The target is a bacterial protein containing a DUF2750 domain, and the sequence used here may cover just one domain of it. The binder is a nanobody, numbered sequentially along its chain rather than by an antibody scheme.

Target sequence: MLLDRATCDANHRRFIERVVEKEMVWYLSHPAGVANSVSNDDEETTVLMFWSDRAYATRARSNGFEDYEETSMDLFDFLFRWLPGMSEDGVLAGTNWTGDLIGVECDPFELREEIESEMPVELQQNHKDRYDALNK

Starting nanobody: QVQLVESGGGLVQAGGTLKLSCAASGSIFSINEVAWYRQAPGKQRELVASITEYGRTDYADSVKGRFTISKDNAENTLYLRMNSLKPEDTAVYYCKAIGVDLYEATYYWGQGTQVTVSS

Structure prediction before any mutation:
Amino acid sequence: MLLDRATCDANHRRFIERVVEKEMVWYLSHPAGVANSVSNDDEETTVLMFWSDRAYATRARSNGFEDYEETSMDLFDFLFRWLPGMSEDGVLAGTNWTGDLIGVECDPFELREEIESEMPVELQQNHKDRYDALNK
Amino acid sequence: QVQLVESGGGLVQAGGTLKLSCAASGSIFSINEVAWYRQAPGKQRELVASITEYGRTDYADSVKGRFTISKDNAENTLYLRMNSLKPEDTAVYYCKAIGVDLYEATYYWGQGTQVTVSS
């Protein structure tokens, strides 16, 4: 079943809300790397896929990722290590894609801004303090 | 290299408590996620609980409220406190650590420790 744009947008919005709430991001990992796909707009552009909930990552395994494992990271690591690195590499983020690998493709910098705009001030300050401690 | 060694398993009556430990022989602090898995006879291995570098946790629905994952970074040790044990919790429990960057992952598995819960 093909998802319409409204459903993809709702899945993306849920990603933003829940990663802020849980302070965790899920992905699928394998010794060869992380689960990825190609962009619908550019077959030479890689999309790395991320989920707000472990169960969503589990459902996506059924489409070519059966030997991958659900893996999580801190939201801090996602925002300050992964998204900046993806931006440098020209890699996009897919947020809460379905098992059919359909969903919103995000520029990493814009995704970080969107997530941070939803974060409570206290969480933003906590992240700033962690970043400053790592860079001393 | 990181080596993981589980301990603390054994035979316990239903309703009992066990605390599993997983000692790492190398630096585990560079690893993004550490977790406990279990495998019952004839079943696939399943995630029980995970904990991130900064302490965010996730639990399988079947163990929520009964099990607690924790770690001691100074002792380089991962723990699983299991309360209110049920016969359904009988399994080999494995410690796992994973370090991932964008392009490769390194997996470390322990050899497992048996937990048997008698009714």
């Amino acid at each position: 079943m093909l998802l319409d744009r409204a459903t993809c947008d709702a899945n993306h919005r849920r990603f933003i809300e829940r990663v802020v709430e849980k302070e965790m991001v899920w992905y699928l990992s394998h010794p060869a790397g992380v689960a990825n796909s190609v962009s619908n707009d550019d077959e030479e552009t890689t999309v790395l896929m991320f989920w707000s909930d472990r169960a969503y990552a589990t459902r996506a395994r059924s489409n070519g990722f059966e030997d991958y494992e659900e893996t999580s990271m801190d939201l801090f690591d996602f925002l300050f290590r992964w998204l900046p690195g993806m931006s440098e590499d020209g890699v996009l983020a897919g947020t809460n894609w379905t098992g059919d690998l359909i969903g919103v493709e995000c520029d990493p910098f814009e995704l970080r801004e969107e997530i941070e705009s939803e974060m409570p001030v206290e969480l933003q300050q906590n992240h700033k303090d962690r970043y400053d401690a790592l860079n001393k | 290299q990181v080596q993981l060694v589980e301990s603390g398993g054994g035979l316990v009556q239903a309703g009992g408590t066990l605390k599993l430990s997983c000692a790492a022989s190398g630096s585990i602090f560079s690893i993004n996620e550490v977790a406990w898995y279990r495998q019952a006879p004839g079943k696939q291995r399943e995630l029980v609980a995970s904990i991130t570098e900064y302490g965010r946790t996730d639990y399988a629905d079947s163990v929520k409220g009964r099990f607690t994952i924790s770690k001691d970074n100074a002792e380089n040790t991962l723990y699983l406190r299991m309360n209110s044990l049920k016969p359904e919790d009988t399994a080999v429990y494995y410690c796992k650590a994973i370090g991932v960057d964008l392009y490769e992952a390194t997996y470390y598995w322990g050899q497992g420790t048996q937990v048997t819960v008698s009714s």

The site spans strands, helices and loops. One target strand runs from Glu69 to Asp74, with the acidic Asp77 nearby, and is met by the nanobody's CDR1 and CDR2 loops and the start of CDR3. The rest of CDR3 reaches a helical stretch carrying the target's Trp82, Met86 and Asp89, and a strand and loop around its Ser29, His30 and Pro31.

Every structure and every effect on binding here is computed from a predicted interface, and none is measured. Each trial is compared with the template, the best design up to that point. Edited positions always belong to the binder.

Trial 1, Ala105Ile in CDR3, is predicted to be helpful. The alanine only grazes the target's His30, Pro31 and Gly33, whereas isoleucine rests against its Ser29, Gly33 and Val34. The larger nonpolar side chain probably fills space that alanine leaves empty. Neighboring contacts shift too: the binder's Tyr103 gains the target's Met86, while Val100 and Leu102 lose the target's Tyr27 and Trp82, respectively. Ile105 joins the template.

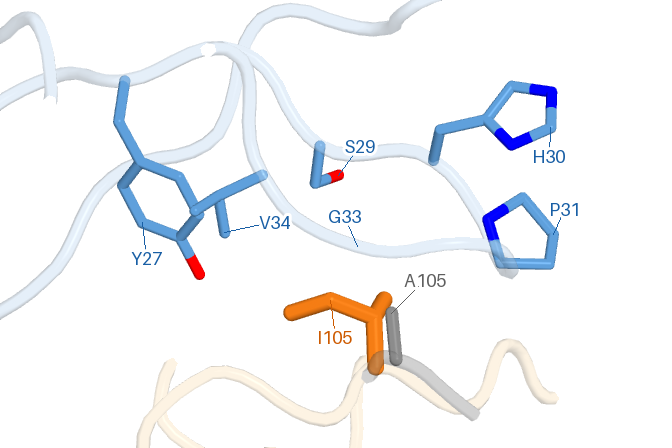
Ala105Ile beside the target's Ser29, Gly33 and Val34, with the old side chain gray, the new one orange and target residues blue. Throughout, dashed lines are the polar contacts of just the one model drawn; the text goes by what most predictions agree on, which may be fewer bonds.

In trial 2, Tyr54Asn + Tyr103Glu is predicted to be severely damaging. No reliable complex emerges. In the template, Tyr54 of CDR2 lies against the target's Asp74, Phe76 and Arg130, while Tyr103 of CDR3 contacts its Leu48, Trp82 and Met86 and hydrogen-bonds to its Asp89. Both rings are lost, and glutamate would bring a negative charge toward Asp89. Either edit could be responsible.

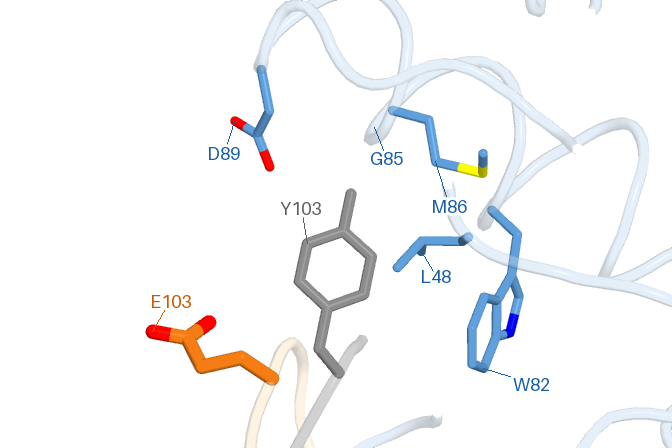
Tyr103Glu with the target's Leu48, Trp82, Met86 and Asp89.

Trial 3 makes Thr52Ser + Tyr59Asp in CDR2, a pair predicted to be very harmful. Thr52 normally sits against the target's Met73 and Asp74 and hydrogen-bonds to Asp74, while Tyr59 only brushes the target's Arg54. The variant cannot be placed with confidence, and this trial alone cannot separate the two edits.

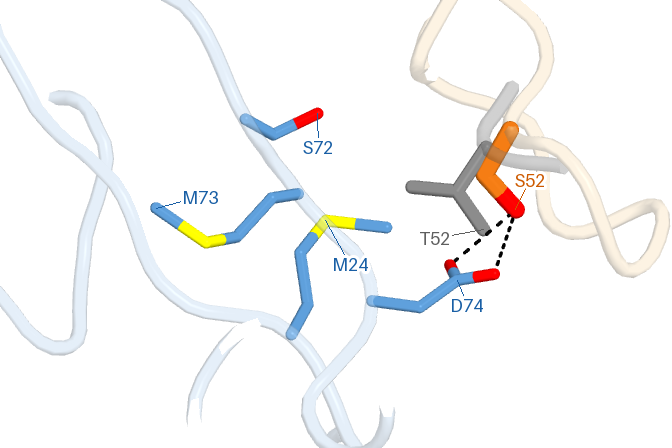
Thr52Ser near the target's Ser72, Met73 and Asp74.

Tyr107Asp, the CDR3 edit of trial 4, is predicted to be highly damaging. The tyrosine hydrogen-bonds to the target's Ser29 and covers Ser29, His30 and Pro31. The variant has no dependable pose to inspect, but a short, charged aspartate is plausibly a poor partner for the ring surfaces of histidine and proline.

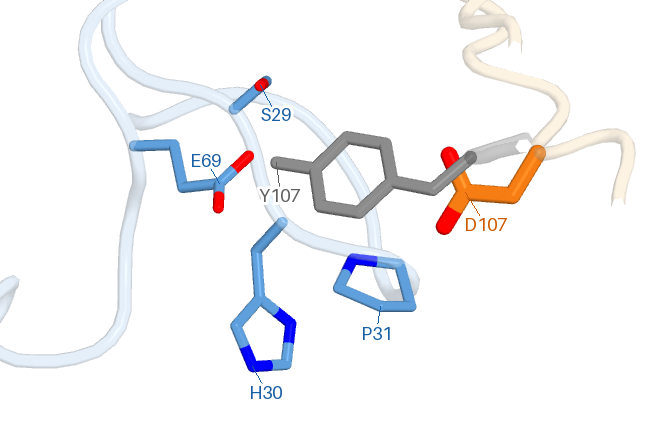
Tyr107Asp with the target's Ser29, His30, Pro31 and Glu69.

Trial 5 takes Thr52Ser alone, and it is predicted to be very harmful. Again no convincing complex forms, so this edit is enough to account for trial 3, and the effect of Tyr59Asp stays unknown. Serine keeps a hydroxyl but lacks threonine's methyl group. That methyl may supply packing against the target's Met73 and Asp74, or hold the hydroxyl in position for its hydrogen bond.

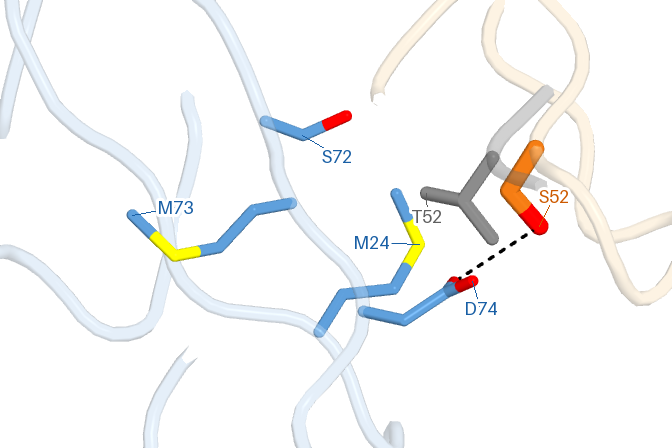
Thr52Ser alongside the target's Met24, Ser72, Met73 and Asp74.

For trial 6, Val100Ala in CDR3 is predicted to be advantageous. Valine leans on the target's Trp82. With alanine that contact goes, and the backbone at this position hydrogen-bonds to the target's Arg81. A smaller side chain may let the loop settle more comfortably, although the binder's Tyr54 loses touch with the target's Phe76. Ala100 is carried forward.

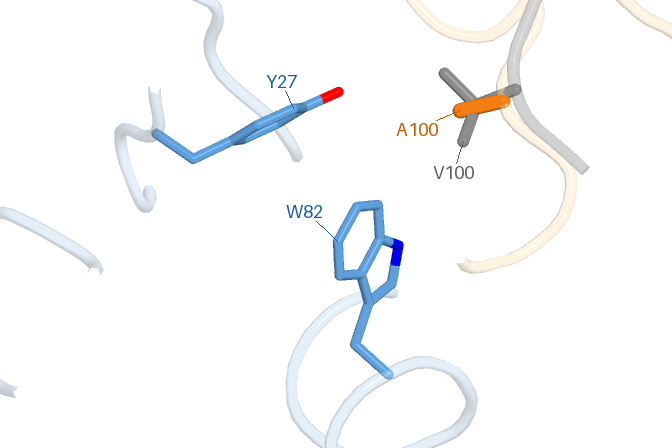
Val100Ala next to the target's Tyr27 and Trp82.

Ile105Leu in trial 7 is predicted to be harmful. Leucine keeps the target's Ser29 and Val34 and reaches its Trp82, but gives up His30 and Gly33. A new salt bridge between the binder's Glu53 and the target's Arg81 does not compensate. The two side chains are the same size, so isoleucine's branching may fit better in this template, and it stays.

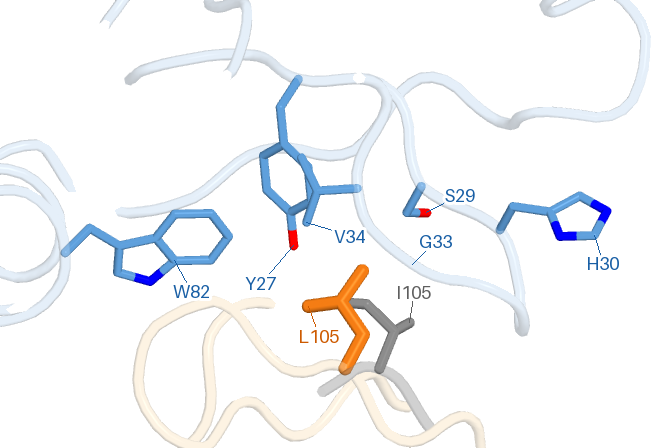
Ile105Leu among the target's Ser29, His30, Gly33, Val34 and Trp82.

Trial 8, Glu53Phe + Tyr103Val, is predicted to be severely damaging. Glu53 in CDR2 makes a backbone hydrogen bond to the target's Asp74, but its charge lies close to the like charges of Asp74 and Asp77. Phenylalanine would remove that repulsion, while valine at 103 would lose tyrosine's reach and its hydrogen bond to the target's Asp89. With no trustworthy pose, the blame cannot be divided.

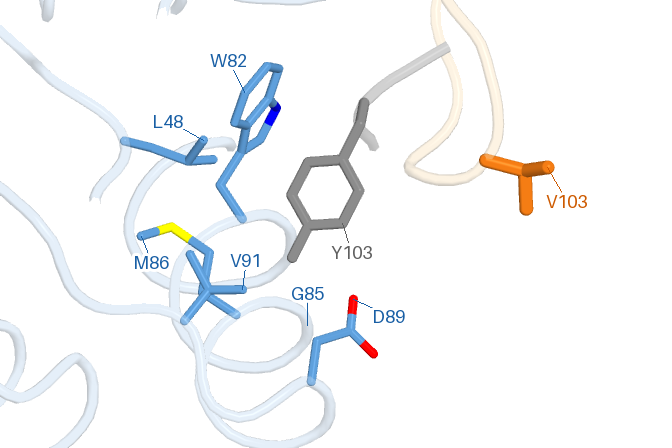
Tyr103Val with the target's Leu48, Trp82, Met86 and Asp89.

In trial 9, Tyr103Phe + Ile105Thr is predicted to be very harmful. Phenylalanine keeps the ring but has no hydroxyl to offer the target's Asp89. Threonine keeps isoleucine's branching but is smaller and more polar beside the target's Gly33 and Val34. The pose becomes uncertain, and either modest change could be the cause.

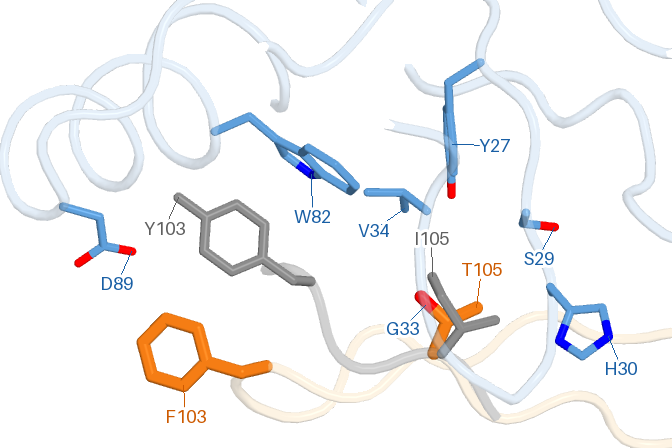
Tyr103Phe + Ile105Thr with the target's Ser29, Gly33, Val34, Trp82 and Asp89.

Glu53Lys + Tyr107Gln, in trial 10, is predicted to be highly damaging. Lysine ought to suit the target's Asp74 and Asp77, yet the variant finds no reliable placement. Glutamine removes the ring that lies over the target's His30 and Pro31, making it a reasonable suspect after trial 4, though the pairing prevents a firm conclusion.

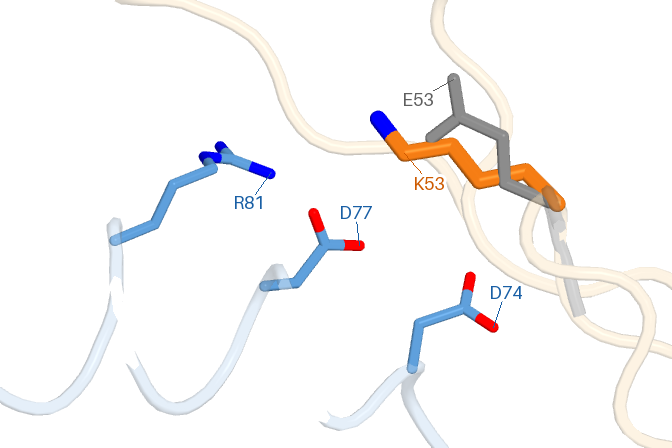
Glu53Lys near the target's Asp74, Asp77 and Arg81.

Trial 11 brings Glu53Arg + Leu102Arg, which is predicted to be strongly advantageous. Arg53 keeps the backbone hydrogen bond to the target's Asp74 and replaces repulsion with a salt bridge to Asp77, though it now sits near the target's positive Arg81. In CDR3, Leu102 touches only the target's Gly85. Arg102 keeps that contact, hydrogen-bonds with the target's Trp82 and Gly85, and forms salt bridges to its Glu88 and Asp89.

Elsewhere, the binder's Thr52, Tyr54 and Ala100 pick up the target's Ser72, Phe76 and Trp82, respectively. Matching charge to two acidic patches is the likely explanation, although neither arginine is tested alone. Both enter the template.

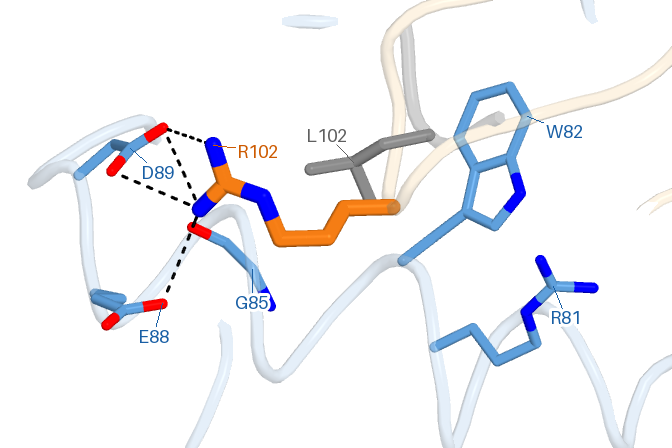
Leu102Arg with the target's Trp82, Gly85, Glu88 and Asp89.

Trial 12, Ile98Thr + Tyr107Leu, is predicted to be helpful. In CDR3, Thr98 rests on the target's Thr71 just as isoleucine does. Leu107 gives up tyrosine's hydrogen bonds to the target's Ser29, His30 and Glu69 but still covers His30 and Pro31. Set beside the aspartate and glutamine variants, this suggests that nonpolar packing is what position 107 chiefly needs.

The binder's framework also engages: Tyr37 hydrogen-bonds to the backbone of the target's Glu70, and Arg45 forms a salt bridge with its Glu69. Meanwhile Ala100 loses its bond to the target's Arg81. The gain cannot be assigned to one edit, and both are kept.

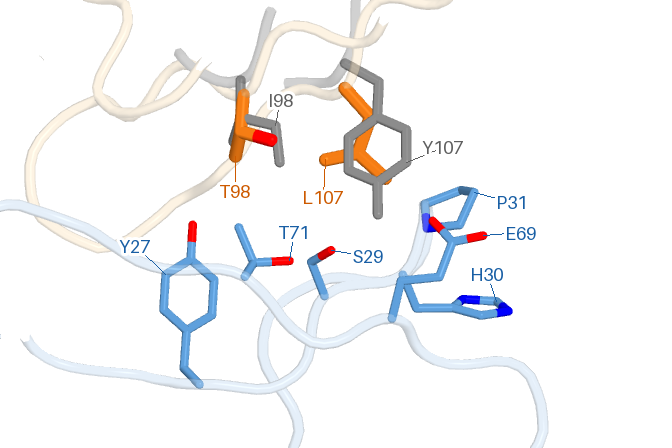
Ile98Thr + Tyr107Leu with the target's Ser29, His30, Pro31, Glu69 and Thr71.

In trial 13, Tyr54Met + Ile105Leu is predicted to be tolerated, with no clear change. Methionine reproduces tyrosine's contacts with the target's Asp74, Phe76 and Arg130, so a ring seems unnecessary there. Leucine now touches the same target residues as isoleucine, including the Gly33 it misses in trial 7. Its effect may depend on the surrounding design, or Met54 may offset a cost. The template is unchanged.

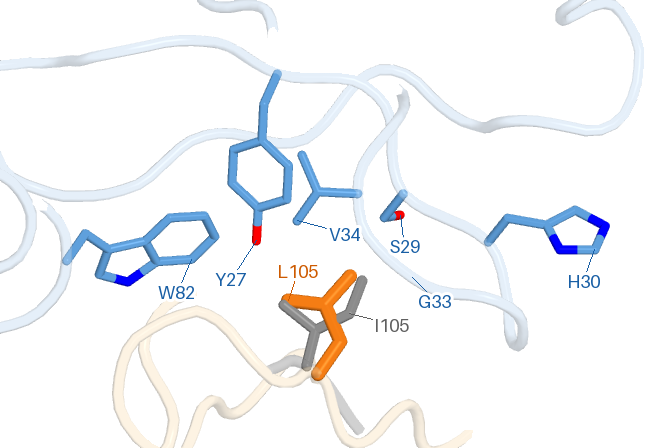
Ile105Leu among the target's Tyr27, Ser29, Gly33, Val34 and Trp82.

Glu33Ser, in CDR1, is predicted to be harmless in trial 14, bringing no real gain. Glutamate lies against the target's Thr71 and Ser72 and hydrogen-bonds to both the side chain and backbone of Ser72. Serine retains only the backbone bond, but the binder's Ser50 gains a hydrogen bond to Ser72, perhaps making up the difference. Glu33 remains.

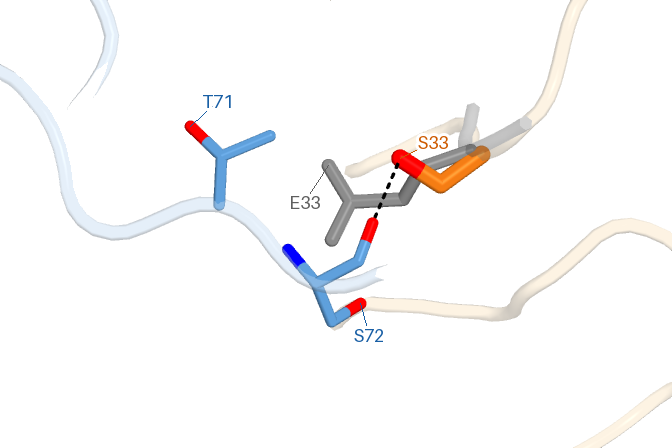
Glu33Ser beside the target's Thr71 and Ser72.

Trial 15, Asn32Ser + Arg56Gly, is predicted to be tolerated, performing about as well as the template. Asn32 in CDR1 touches the target's Asp77, and Arg56 in CDR2 lies along its Glu23 and Met24, forming a salt bridge with Glu23. Both replacements make only faint contact, so the original interactions seem to contribute little. Neither edit is adopted.

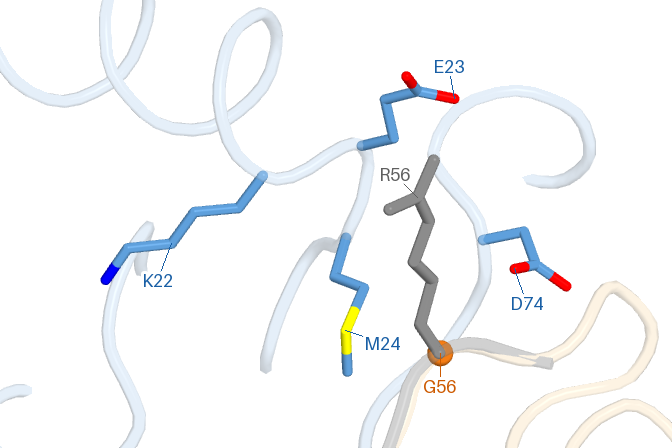
Arg56Gly near the target's Glu23, Met24 and Asp74.

Tyr103Lys in trial 16 is predicted to be very harmful. Lysine could in principle pair with the target's Asp89, but no credible complex results. A thin, charged chain probably cannot replace the broad ring lying against the target's Leu48, Trp82, Gly85 and Met86.

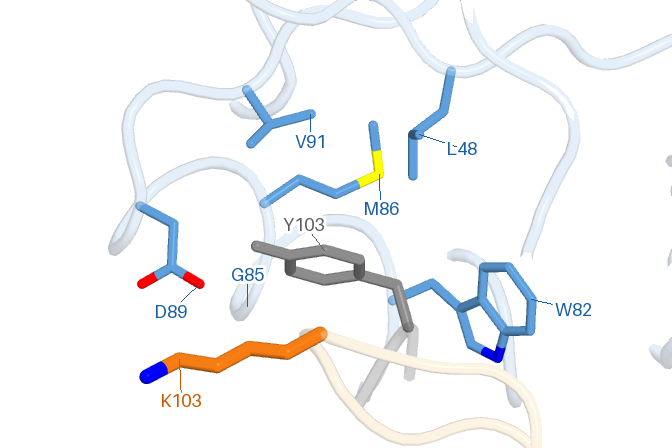
Tyr103Lys with the target's Leu48, Trp82, Gly85, Met86 and Asp89.

In trial 17, Tyr103Leu is predicted to be severely damaging. A pose is obtained, but leucine loses tyrosine's packing and hydrogen bond, only skimming the target's Asp89. The binder's Arg102 gains contact with the target's Trp82 and Met86, while Tyr37 and Lys96 lose hydrogen bonds to the target's strands. Nonpolar character alone appears insufficient at 103.

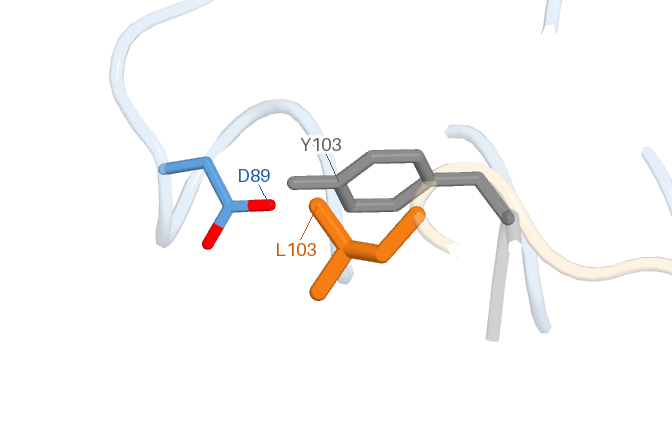
Tyr103Leu next to the target's Asp89.

Trial 18, Tyr54Lys + Thr98Asp, is predicted to be very harmful. Lysine would put a positive charge near the target's Phe76 and Arg130, and aspartate a negative one against its Thr71, along the strand from Glu69. Either could be unfavorable, but with no dependable pose these remain guesses.

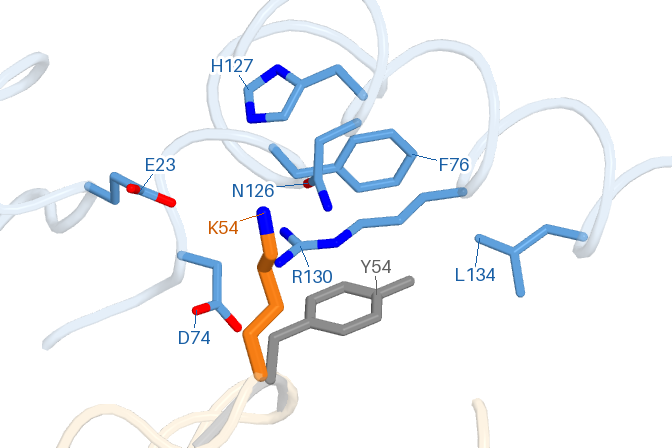
Tyr54Lys with the target's Asp74, Phe76 and Arg130.

The best design overall is the template from trial 12, carrying Glu53Arg + Ile98Thr + Val100Ala + Leu102Arg + Ala105Ile + Tyr107Leu. Its interface is confidently modelled and is predicted to be far better than the starting one.

Final nanobody: QVQLVESGGGLVQAGGTLKLSCAASGSIFSINEVAWYRQAPGKQRELVASITRYGRTDYADSVKGRFTISKDNAENTLYLRMNSLKPEDTAVYYCKATGADRYEITLYWGQGTQVTVSS

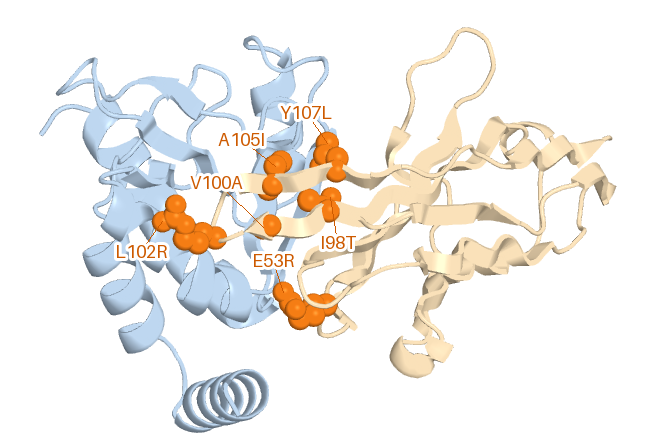
The whole final complex, with the target pale blue, the binder pale orange and side chains that differ from the start as orange spheres.

For this target, the predictions favor a binder anchored by Thr52 and Tyr103. Threonine packs and hydrogen-bonds at the target's Asp74, while tyrosine lays a ring against its Leu48, Trp82 and Met86 and bonds to Asp89. Around these anchors, they favor arginines at binder positions 53 and 102, facing the target's Asp77 and its Glu88 and Asp89, a preference seen only as a pair.

They also favor a bulky nonpolar side chain at binder position 105, preferably isoleucine, against the target's Gly33 and Val34, and leucine or tyrosine at 107 over its His30 and Pro31. Position 100 does better with small alanine than with valine. Position 54 accepts tyrosine or methionine, and 98 accepts the uncharged, branched threonine or isoleucine. Binder positions 32, 33 and 56 tolerate smaller residues.

The predictions argue against serine at 52, aspartate at 107 and every replacement tried for Tyr103, although only lysine and leucine are tested there alone. Asparagine or lysine at 54, aspartate at 98, threonine at 105 and glutamine at 107 also call for caution, but each appears only in a damaging pair.